Reading a nanobody interface with glutaredoxin-related protein 5

The starting design is a 123-residue nanobody (VHH) modelled against mitochondrial glutaredoxin-related protein 5 from Tylenchina. Every structure here is computed, and every effect on binding is a judgement drawn from the predicted interface, with nothing measured.

Target sequence: MLKSKLFSSSFIASITHKKSNFNFFHCSGRLLLEDVLKERIENFVKSAPVTVFMKGTQTEPMCGFSRNVKLILDLHRIPFKDFNVLEDEKIREGIKEFSDWPTIPQVYVNGKFVGGADIFMQMHKDGEIHKFFDAEGIPSRFSDKFEKTEG

Starting nanobody sequence: QVQLQESGGGLVQAGGSLRLSCAASGQTFSIAIMGWFRQAPGKEREFVALIVSIGDVTYYADSVQGRFTISRDNAETTVYLQMNSLKPEDTAVYYCAAESWSNRSYRLAFDYWGQGTQVTVSS

The two are predicted to dock like this:
């Protein structure tokens, strides 16, 4: 019975330690929520060759910066999958931490962050868009392999 | 709807210069690209140059690269083609064309076309 009582005292200490583990699990719950959010973002950026976190959608952009990114991609006939951050505040704030970039829109190519509206506009003005997408293996309208026809 | 009107064609000696103009009217806010094509007698129409309304990015056919310059008047929807060092093989009817933002064609299948202006380069 001595061994049983010592085991009972260790068991009570284990229960108290498990109560601390319950509190730790609540803190781990916050880490789990961050991991779930990160996984959602990673799954989205991997879901298509080009993905864009934007305000609004590609059919109805809700800010000028998001509209400019959409227009440049459309001009180059680069298909993309959009995510409307106005419908998910957790993603809107989480994507900024994920990319270490403070603004929307955010453009991802082959799972890698490329830039926001200002970077994309500058690449467009410098004639670098088609070169960048050629290097990524993504067909675009004005690439070296672009087929020119009259309407 | 968009209407395009070319001007500036004519007769010029080889080595000379000529400037074509294309004035766009109507729903000009919808224009994404303006450009120039040309067609010599008995030949298919061929691409010459284009300018994108966002950022004024330009593209040229190899046969005119370095000799022709496309530009746009920011105050109006007028596009110019400055043609320098003209050769007899540049003789053609030059057509202005425009593509709207709603056009989804991958190829340069422009939505609107002008009537054309004759350019003749004599030796």
């Amino acid at each position: 019975m001595l061994k049983s009582k010592l085991f009972s005292s260790s068991f009570i200490a284990s229960i108290t330690h498990k109560k601390s583990n319950f509190n730790f699990f609540h803190c781990s719950g916050r880490l789990l929520l961050e991991d779930v959010l990160k996984e959602r973002i990673e799954n989205f950026v991997k879901s298509a060759p080009v993905t864009v976190f934007m305000k609004g959608t590609q059919t109805e952009p809700m800010c000028g910066f998001s509209r400019n990114v959409k227009l440049i991609l459309d001009l180059h006939r680069i298909p993309f999958k959009d995510f409307n951050v106005l419908e998910d505040e957790k993603i809107r704030e989480g994507i900024k931490e994920f990319s270490d970039w403070p603004t929307i829109p955010q453009v991802y190519v082959n799972g890698k962050f490329v830039g926001g509206a200002d970077i994309f506009m500058q690449m467009h003005k410098d004639g670098e868009i088609h070169k960048f997408f050629d290097a990524e293996g993504i067909p675009s309208r004005f690439s070296d392999k672009f087929e020119k026809t009259e309407g | 709807q968009v209407q395009l009107q070319e001007s500036g064609g004519g007769l010029v000696q080889a080595g000379g210069s000529l400037r074509l103009s294309c004035a766009a009217s109507g729903q000009t806010f919808s224009i994404a690209i303006m450009g120039w094509f040309r067609q010599a007698p008995g030949k298919e129409r061929e691409f010459v140059a284009l300018i994108v309304s966002i950022g004024d990015v330009t593209y040229y056919a190899d046969s005119v690269q370095g000799r022709f310059t496309i530009s746009r008047d920011n105050a109006e929807t007028t596009v110019y083609l400055q043609m320098n060092s003209l050769k007899p093989e540049d003789t053609a009817v030059y057509y202005c064309a425009a593509e709207s933002w709603s056009n989804r064609s991958y190829r340069l299948a422009f939505d609107y076309w002008g009537q054309g202006t004759q350019v003749t380069v004599s030796s």

Residues are numbered sequentially along each chain, not by an antibody scheme. The binder sits across a helical surface and the loops beside it. On the helices, binder Ile33 in CDR1 and Val52 in CDR2 rest against target Leu75, while Trp101 in CDR3 meets target Leu71. Also in CDR2, Ile54 touches target Leu71, Met121 and His124 and makes a backbone hydrogen bond to His124, and Val57 lies against target His124 and Lys125.

In the loops, CDR3 engages two target arginines. Binder Glu99 forms salt bridges with Arg77 and Arg141, Asn103 and Ser105 make backbone hydrogen bonds to Arg77, and Arg107 makes one to Arg141. Binder Tyr106 lies along target Arg77, Ser140 and Arg141. Each design below alters the current lead, the best binder so far, and is compared with it.

Design 1. Once the p.Asn103Leu variant is adopted, the binder is predicted to hold the target far more loosely. In the lead, this CDR3 asparagine makes a backbone hydrogen bond to target Arg77. The variant yields no reliable pose, so its contacts cannot be read. Leucine is similar in size but has no polar amide, which may leave it unable to support the loop beside a charged arginine. The starting design remains the lead.

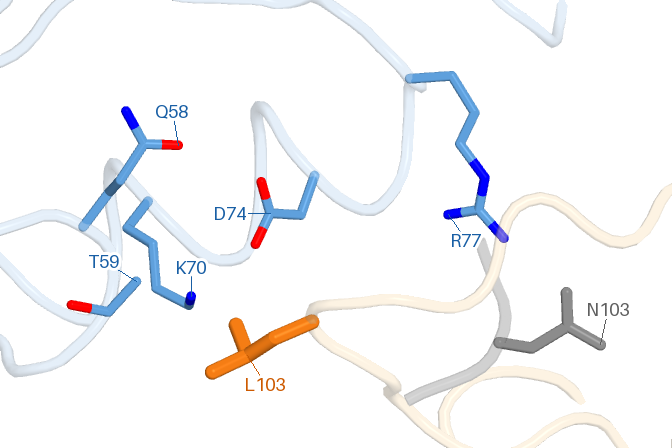
The p.Asn103Leu variant laid onto the earlier pose near target Lys70, Asp74 and Arg77, with the old side chain gray, the new one orange and target residues blue, as in all the close-ups. The close-ups each come from a single predicted structure, whose polar contacts are dashed; the text counts only contacts that most of the models share.

Design 2. Predicted binding with p.Tyr59Val holds roughly steady. This CDR2 tyrosine only grazes target His76 and Phe142. The smaller valine finds no consistent partner, and the pose shifts. In this lead the ring apparently contributes too little for its removal to matter. The substitution is not kept.

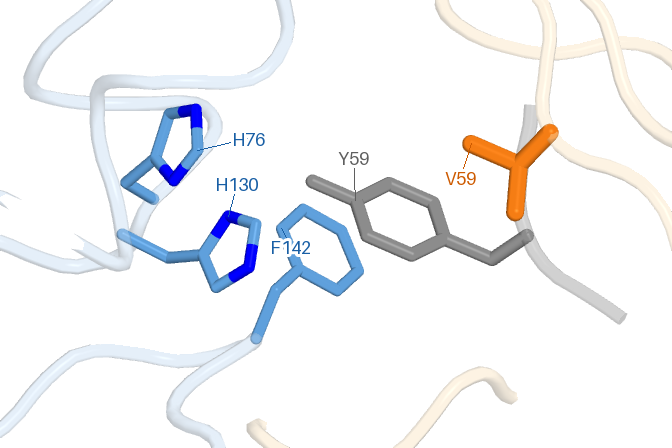
The p.Tyr59Val substitution with target His76, His130 and Phe142.

Design 3. Following p.Val57Pro, the binder is expected to bind more tightly. Valine at this CDR2 position touches target His124 and Lys125, whereas proline keeps only His124. Elsewhere, binder Tyr59 settles against target His130, and binder Ile54 loses target Leu71. Proline restricts the backbone, so it may hold CDR2 in a shape that presents Tyr59 better. This becomes the current lead.

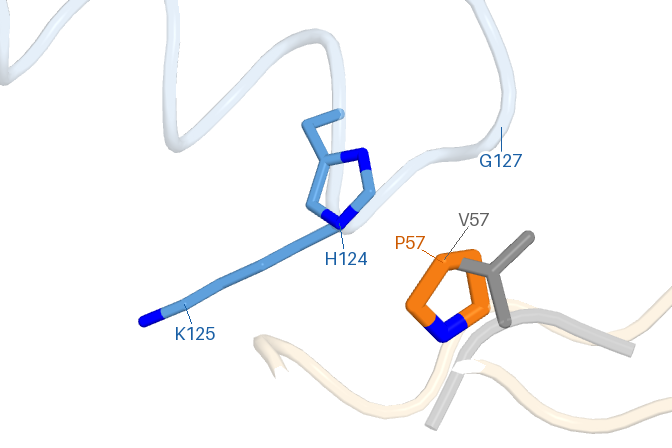
The p.Val57Pro substitution with target His124, Lys125 and Gly127.

Design 4. The p.Ser53Thr/p.Tyr106Trp variant is predicted to bind better. Neither serine nor threonine at CDR2 position 53 has a steady target contact. In CDR3, tryptophan keeps the tyrosine's packing against target Arg77, Ser140 and Arg141 and adds Pro139. It gives up hydrogen bonds to the target backbone at Ser140 and Arg141, though its own backbone still bonds to Arg141. Binder Val52 now reaches target His124, and binder Arg104 gains a backbone hydrogen bond to target Arg77 while approaching the similarly charged Lys70. A broad indole ring plausibly suits proline and arginine surfaces, but the two substitutions arrive together and neither can claim the gain alone. Both are carried forward.

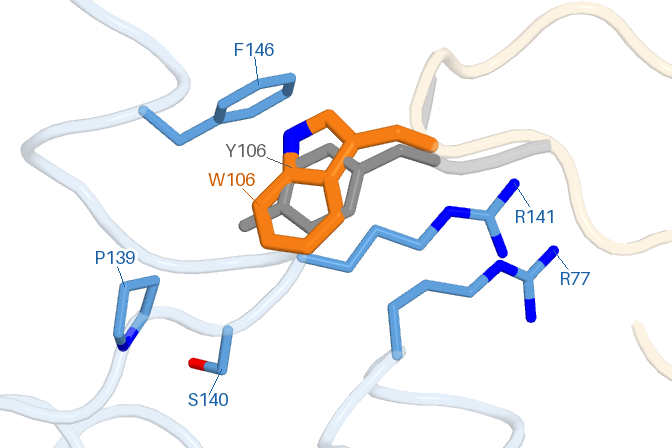
The p.Tyr106Trp substitution with target Arg77, Pro139, Ser140, Arg141 and Phe146.

Design 5. The short version for p.Leu108Pro: weaker predicted binding. This CDR3 leucine just brushes target Arg141 and Phe142. Proline packs against target Phe146, and binder Ile54 picks up target Met121. Binder Arg104 also moves clear of target Lys70, but binder Arg107 loses its backbone hydrogen bond to target Arg141. Proline probably distorts the neighbouring backbone at a cost the new packing cannot repay. The lead is unchanged.

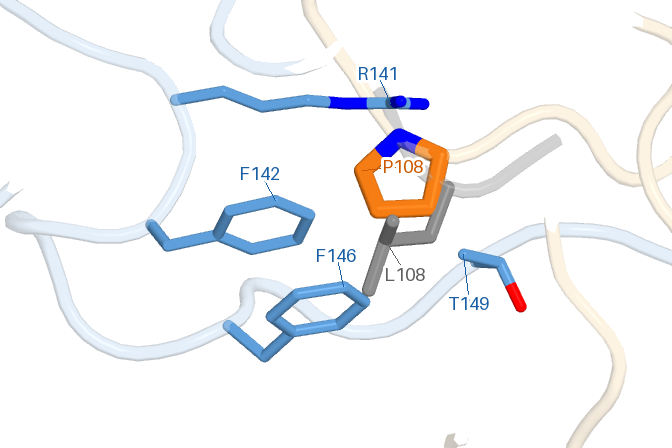
The p.Leu108Pro substitution with target Arg141, Phe142, Phe146 and Thr149.

Design 6. With p.Ile54Asn/p.Arg104Asn adopted, the binder is modelled as binding far more loosely. In CDR2, Asn54 keeps the backbone hydrogen bond to target His124 but loses isoleucine's packing there. In CDR3, Arg104 has a salt bridge to target Asp74 and a backbone hydrogen bond to Arg77, despite sitting near Lys70; asparagine merely skims Arg77. Binder Val52 and Trp101 lose target His124 and Leu71 respectively, although framework Arg45 gains a salt bridge to target Glu150. Lost hydrophobic packing and lost charge pairing could each be responsible, and this design cannot separate them. Neither substitution is kept.

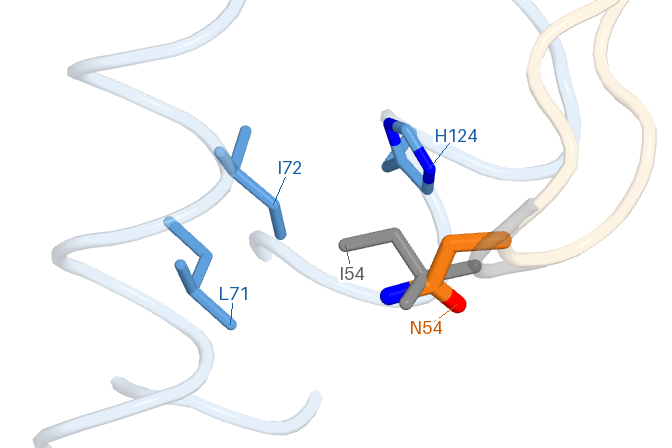
The p.Ile54Asn substitution with target Leu71, Ile72 and His124.

Design 7. Computed binding with p.Leu108Gly worsens sharply. Leucine's light contact with target Arg141 and Phe142 shrinks to a graze of Arg141, and the pose shifts. Binder Ile54 trades packing on target His124 for Met121, while binder Arg104 and Ser105 lose backbone hydrogen bonds to target Arg77 and Arg141 respectively. Flexible glycine and rigid proline both disturb nearby bonds, which suggests that Leu108 helps shape CDR3 even where it scarcely touches the target. Leucine stays.

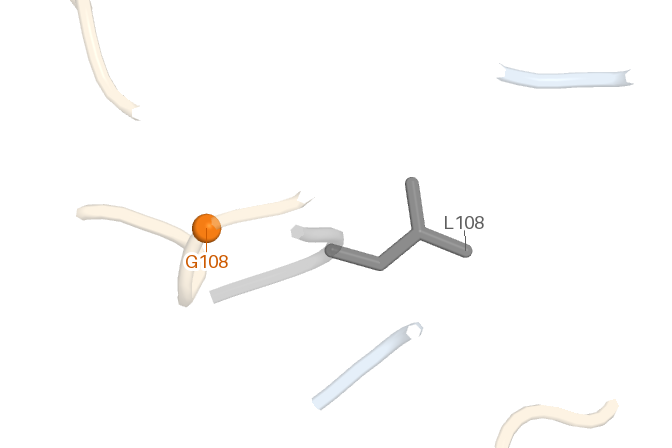
The p.Leu108Gly substitution, with the old binder laid onto the new pose and no target residue near enough to draw.

Design 8. Following p.Trp106Pro, the binder is expected to bind less tightly. Tryptophan spans target Arg77, Pro139, Ser140 and Arg141, but proline only just reaches the arginines and drops the backbone hydrogen bond to Arg141. Binder Arg104 and Ser105 also lose their backbone bonds to Arg77 and Arg141 respectively, while binder Ile54 gains target Met121. The loss could reflect either the missing aromatic surface or proline's constrained backbone. The lead stands.

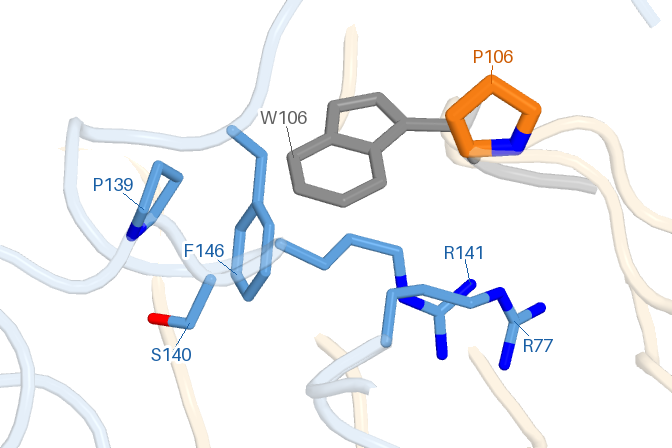
The p.Trp106Pro substitution with target Arg77, Pro139, Ser140, Arg141 and Phe146.

Design 9. The p.Trp106Leu variant is predicted to bind worse. Of the tryptophan's target partners, leucine retains only Arg77, and the same backbone hydrogen bonds from binder positions 104, 105 and 106 disappear. Since leucine has an ordinary backbone, the missing ring is the likelier explanation for both this result and the last. Tyrosine and tryptophan both reach the target's Ser140 and Arg141, and hydrophobicity alone seems insufficient. Trp106 is retained.

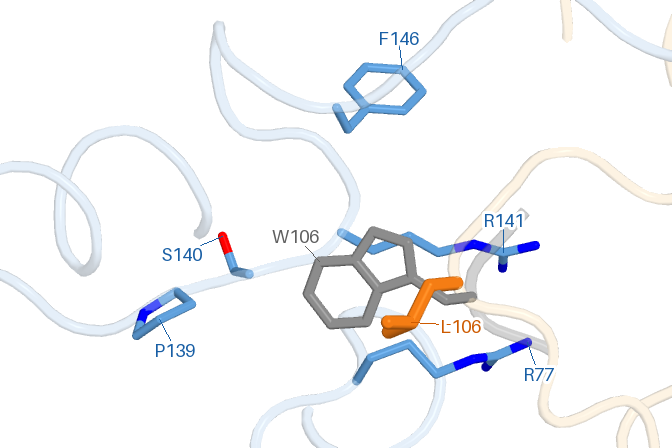
The p.Trp106Leu substitution with target Arg77, Pro139, Ser140, Arg141 and Phe146.

Design 10. The short version for p.Arg107Glu: stronger predicted binding. Both residues make the same backbone hydrogen bond from CDR3 to target Arg141, and neighbouring binder Leu108 now packs against target Lys145. No salt bridge appears for the glutamate. Reversing the charge may nevertheless ease the loop's approach to a surface carrying Arg141 and Lys145. This becomes the current lead.

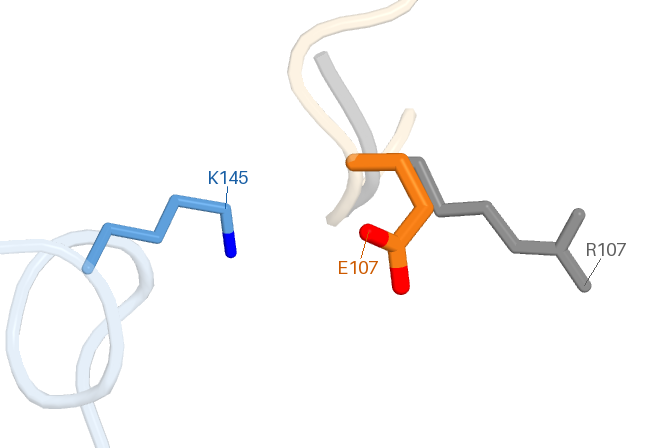
The p.Arg107Glu substitution with target Lys145.

Design 11. Once p.Ala32Val is adopted, the binder is expected to hold the target more loosely. At this CDR1 position, alanine and valine alike make only glancing contact with target Leu75. Meanwhile, binder Ile54 loses its packing on target His124, and binder Trp101 loses Leu75. The local contact does not explain this, though the branched side chain may crowd the adjoining loops. Alanine stays.

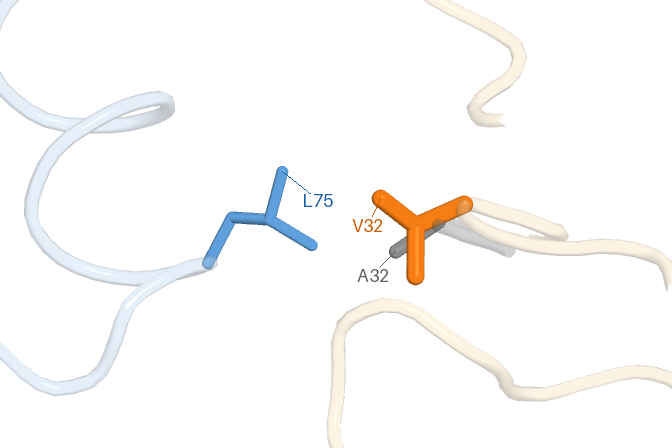
The p.Ala32Val substitution with target Leu75.

Design 12. Modelled binding with p.Ile54Met holds at about the lead's level. Methionine preserves isoleucine's packing against target Leu71 and His124 and its backbone hydrogen bond to His124, and extends to Ile72 and Met121. Either hydrophobic side chain appears to suit this patch. The extra reach may be offset by the cost of ordering a more flexible side chain. The lead keeps isoleucine.

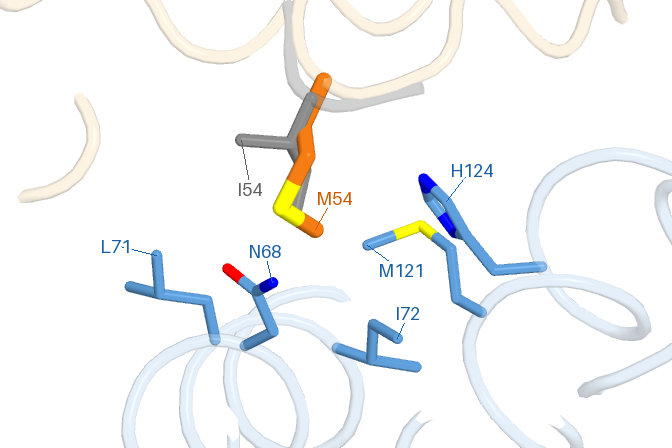
The p.Ile54Met substitution with target Asn68, Leu71, Ile72, Met121 and His124.

Design 13. Following p.Ser105Glu, the binder is predicted to bind about as tightly as the current lead. Serine and glutamate both make backbone hydrogen bonds from CDR3 to target Arg77 and Arg141. The acid forms no salt bridge with either, so this position seems to work mainly through its backbone. The substitution is not kept.

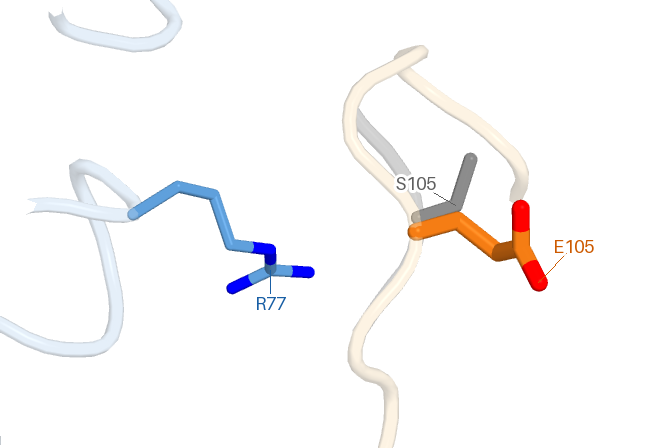
The p.Ser105Glu substitution with target Arg77.

Design 14. The p.Tyr59Pro variant is predicted to bind far worse. In this lead, the CDR2 tyrosine packs against target His130, Phe142 and Phe146, and proline keeps only Phe146. Binder Ile54 loses both its packing and its hydrogen bond with target His124, and binder Trp101 loses target Leu75, although binder Leu108 gains Phe142. Valine was tolerated here when the ring was barely engaged. The contrast may reflect the tyrosine's larger role now, proline's disruption of the backbone, or both. Tyrosine stays.

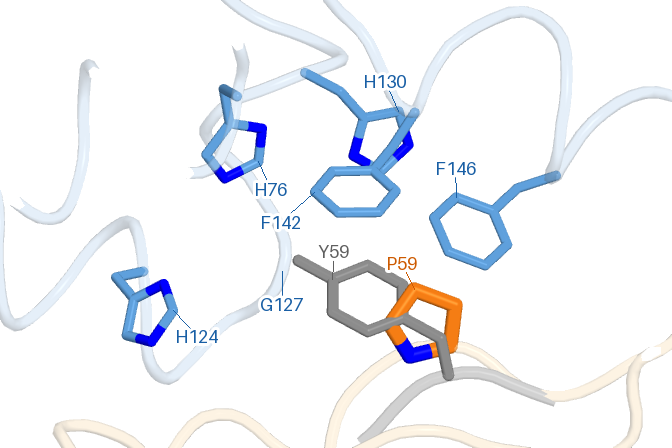
The p.Tyr59Pro substitution with target His76, His124, Gly127, His130, Phe142 and Phe146.

Design 15. The short version for p.Trp101Met: much weaker predicted binding. This CDR3 tryptophan covers target Leu71 and Leu75, whereas methionine makes no lasting target contact. Binder Leu108 also loses target Lys145. A slender, flexible chain apparently cannot replace a broad, rigid ring across these leucines. The substitution is dropped.

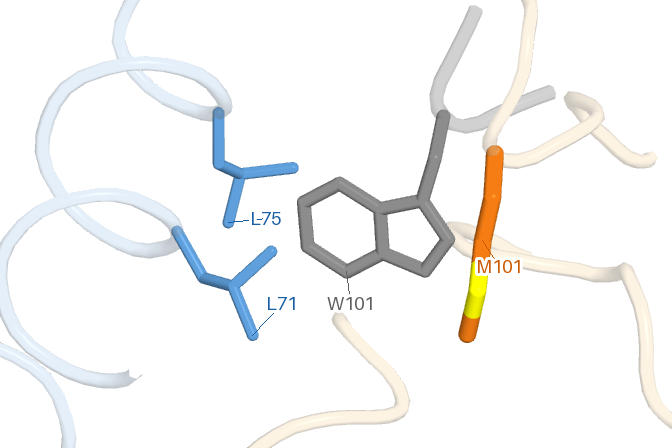
The p.Trp101Met substitution with target Leu71 and Leu75.

The best overall is Design 10, which carries p.Ser53Thr/p.Val57Pro/p.Tyr106Trp/p.Arg107Glu. It is predicted to bind far better than the starting design, and its interface is modelled with confidence.

Final nanobody sequence: QVQLQESGGGLVQAGGSLRLSCAASGQTFSIAIMGWFRQAPGKEREFVALIVTIGDPTYYADSVQGRFTISRDNAETTVYLQMNSLKPEDTAVYYCAAESWSNRSWELAFDYWGQGTQVTVSS

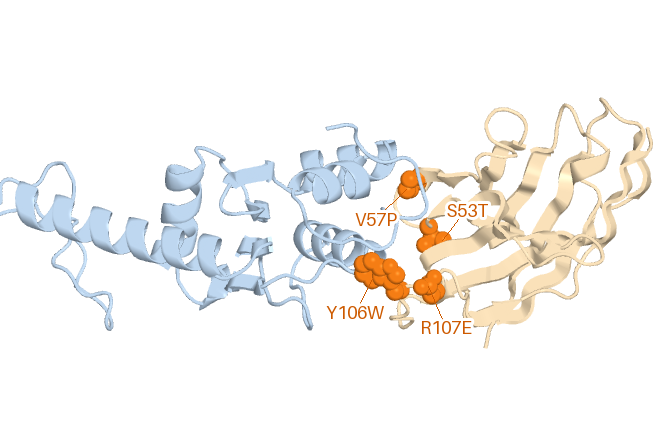
The whole final complex, with the target pale blue, the binder pale orange and the side chains that differ from the start shown as orange spheres.

On the target's helices, the predictions favor hydrophobic coverage of Leu71, Leu75 and His124. Binder Trp101 supplies a broad ring, supported by Ile33, Val52 and a nonpolar residue at 54, where isoleucine and methionine fare alike. They also favor proline at binder position 57 and keeping Tyr59 against target His130, Phe142 and Phe146, the last of which also meets binder framework Phe47.

Around target Arg77 and Arg141, the predictions favor a CDR3 that preserves the Glu99 salt bridges and the backbone hydrogen bonds from positions 103 to 107. That means asparagine at 103, a large aromatic at 106, glutamate over arginine at 107, and leucine at 108 beside target Lys145. Position 105 accepts serine or glutamate.

The changes to avoid, according to these predictions, are leucine at binder position 103, methionine at 101, leucine or proline at 106, glycine or proline at 108, proline at 59, valine at 32, and paired asparagines at 54 and 104. Added packing is not enough by itself: the favored designs gain it while keeping CDR3's backbone bonded to the target's arginines.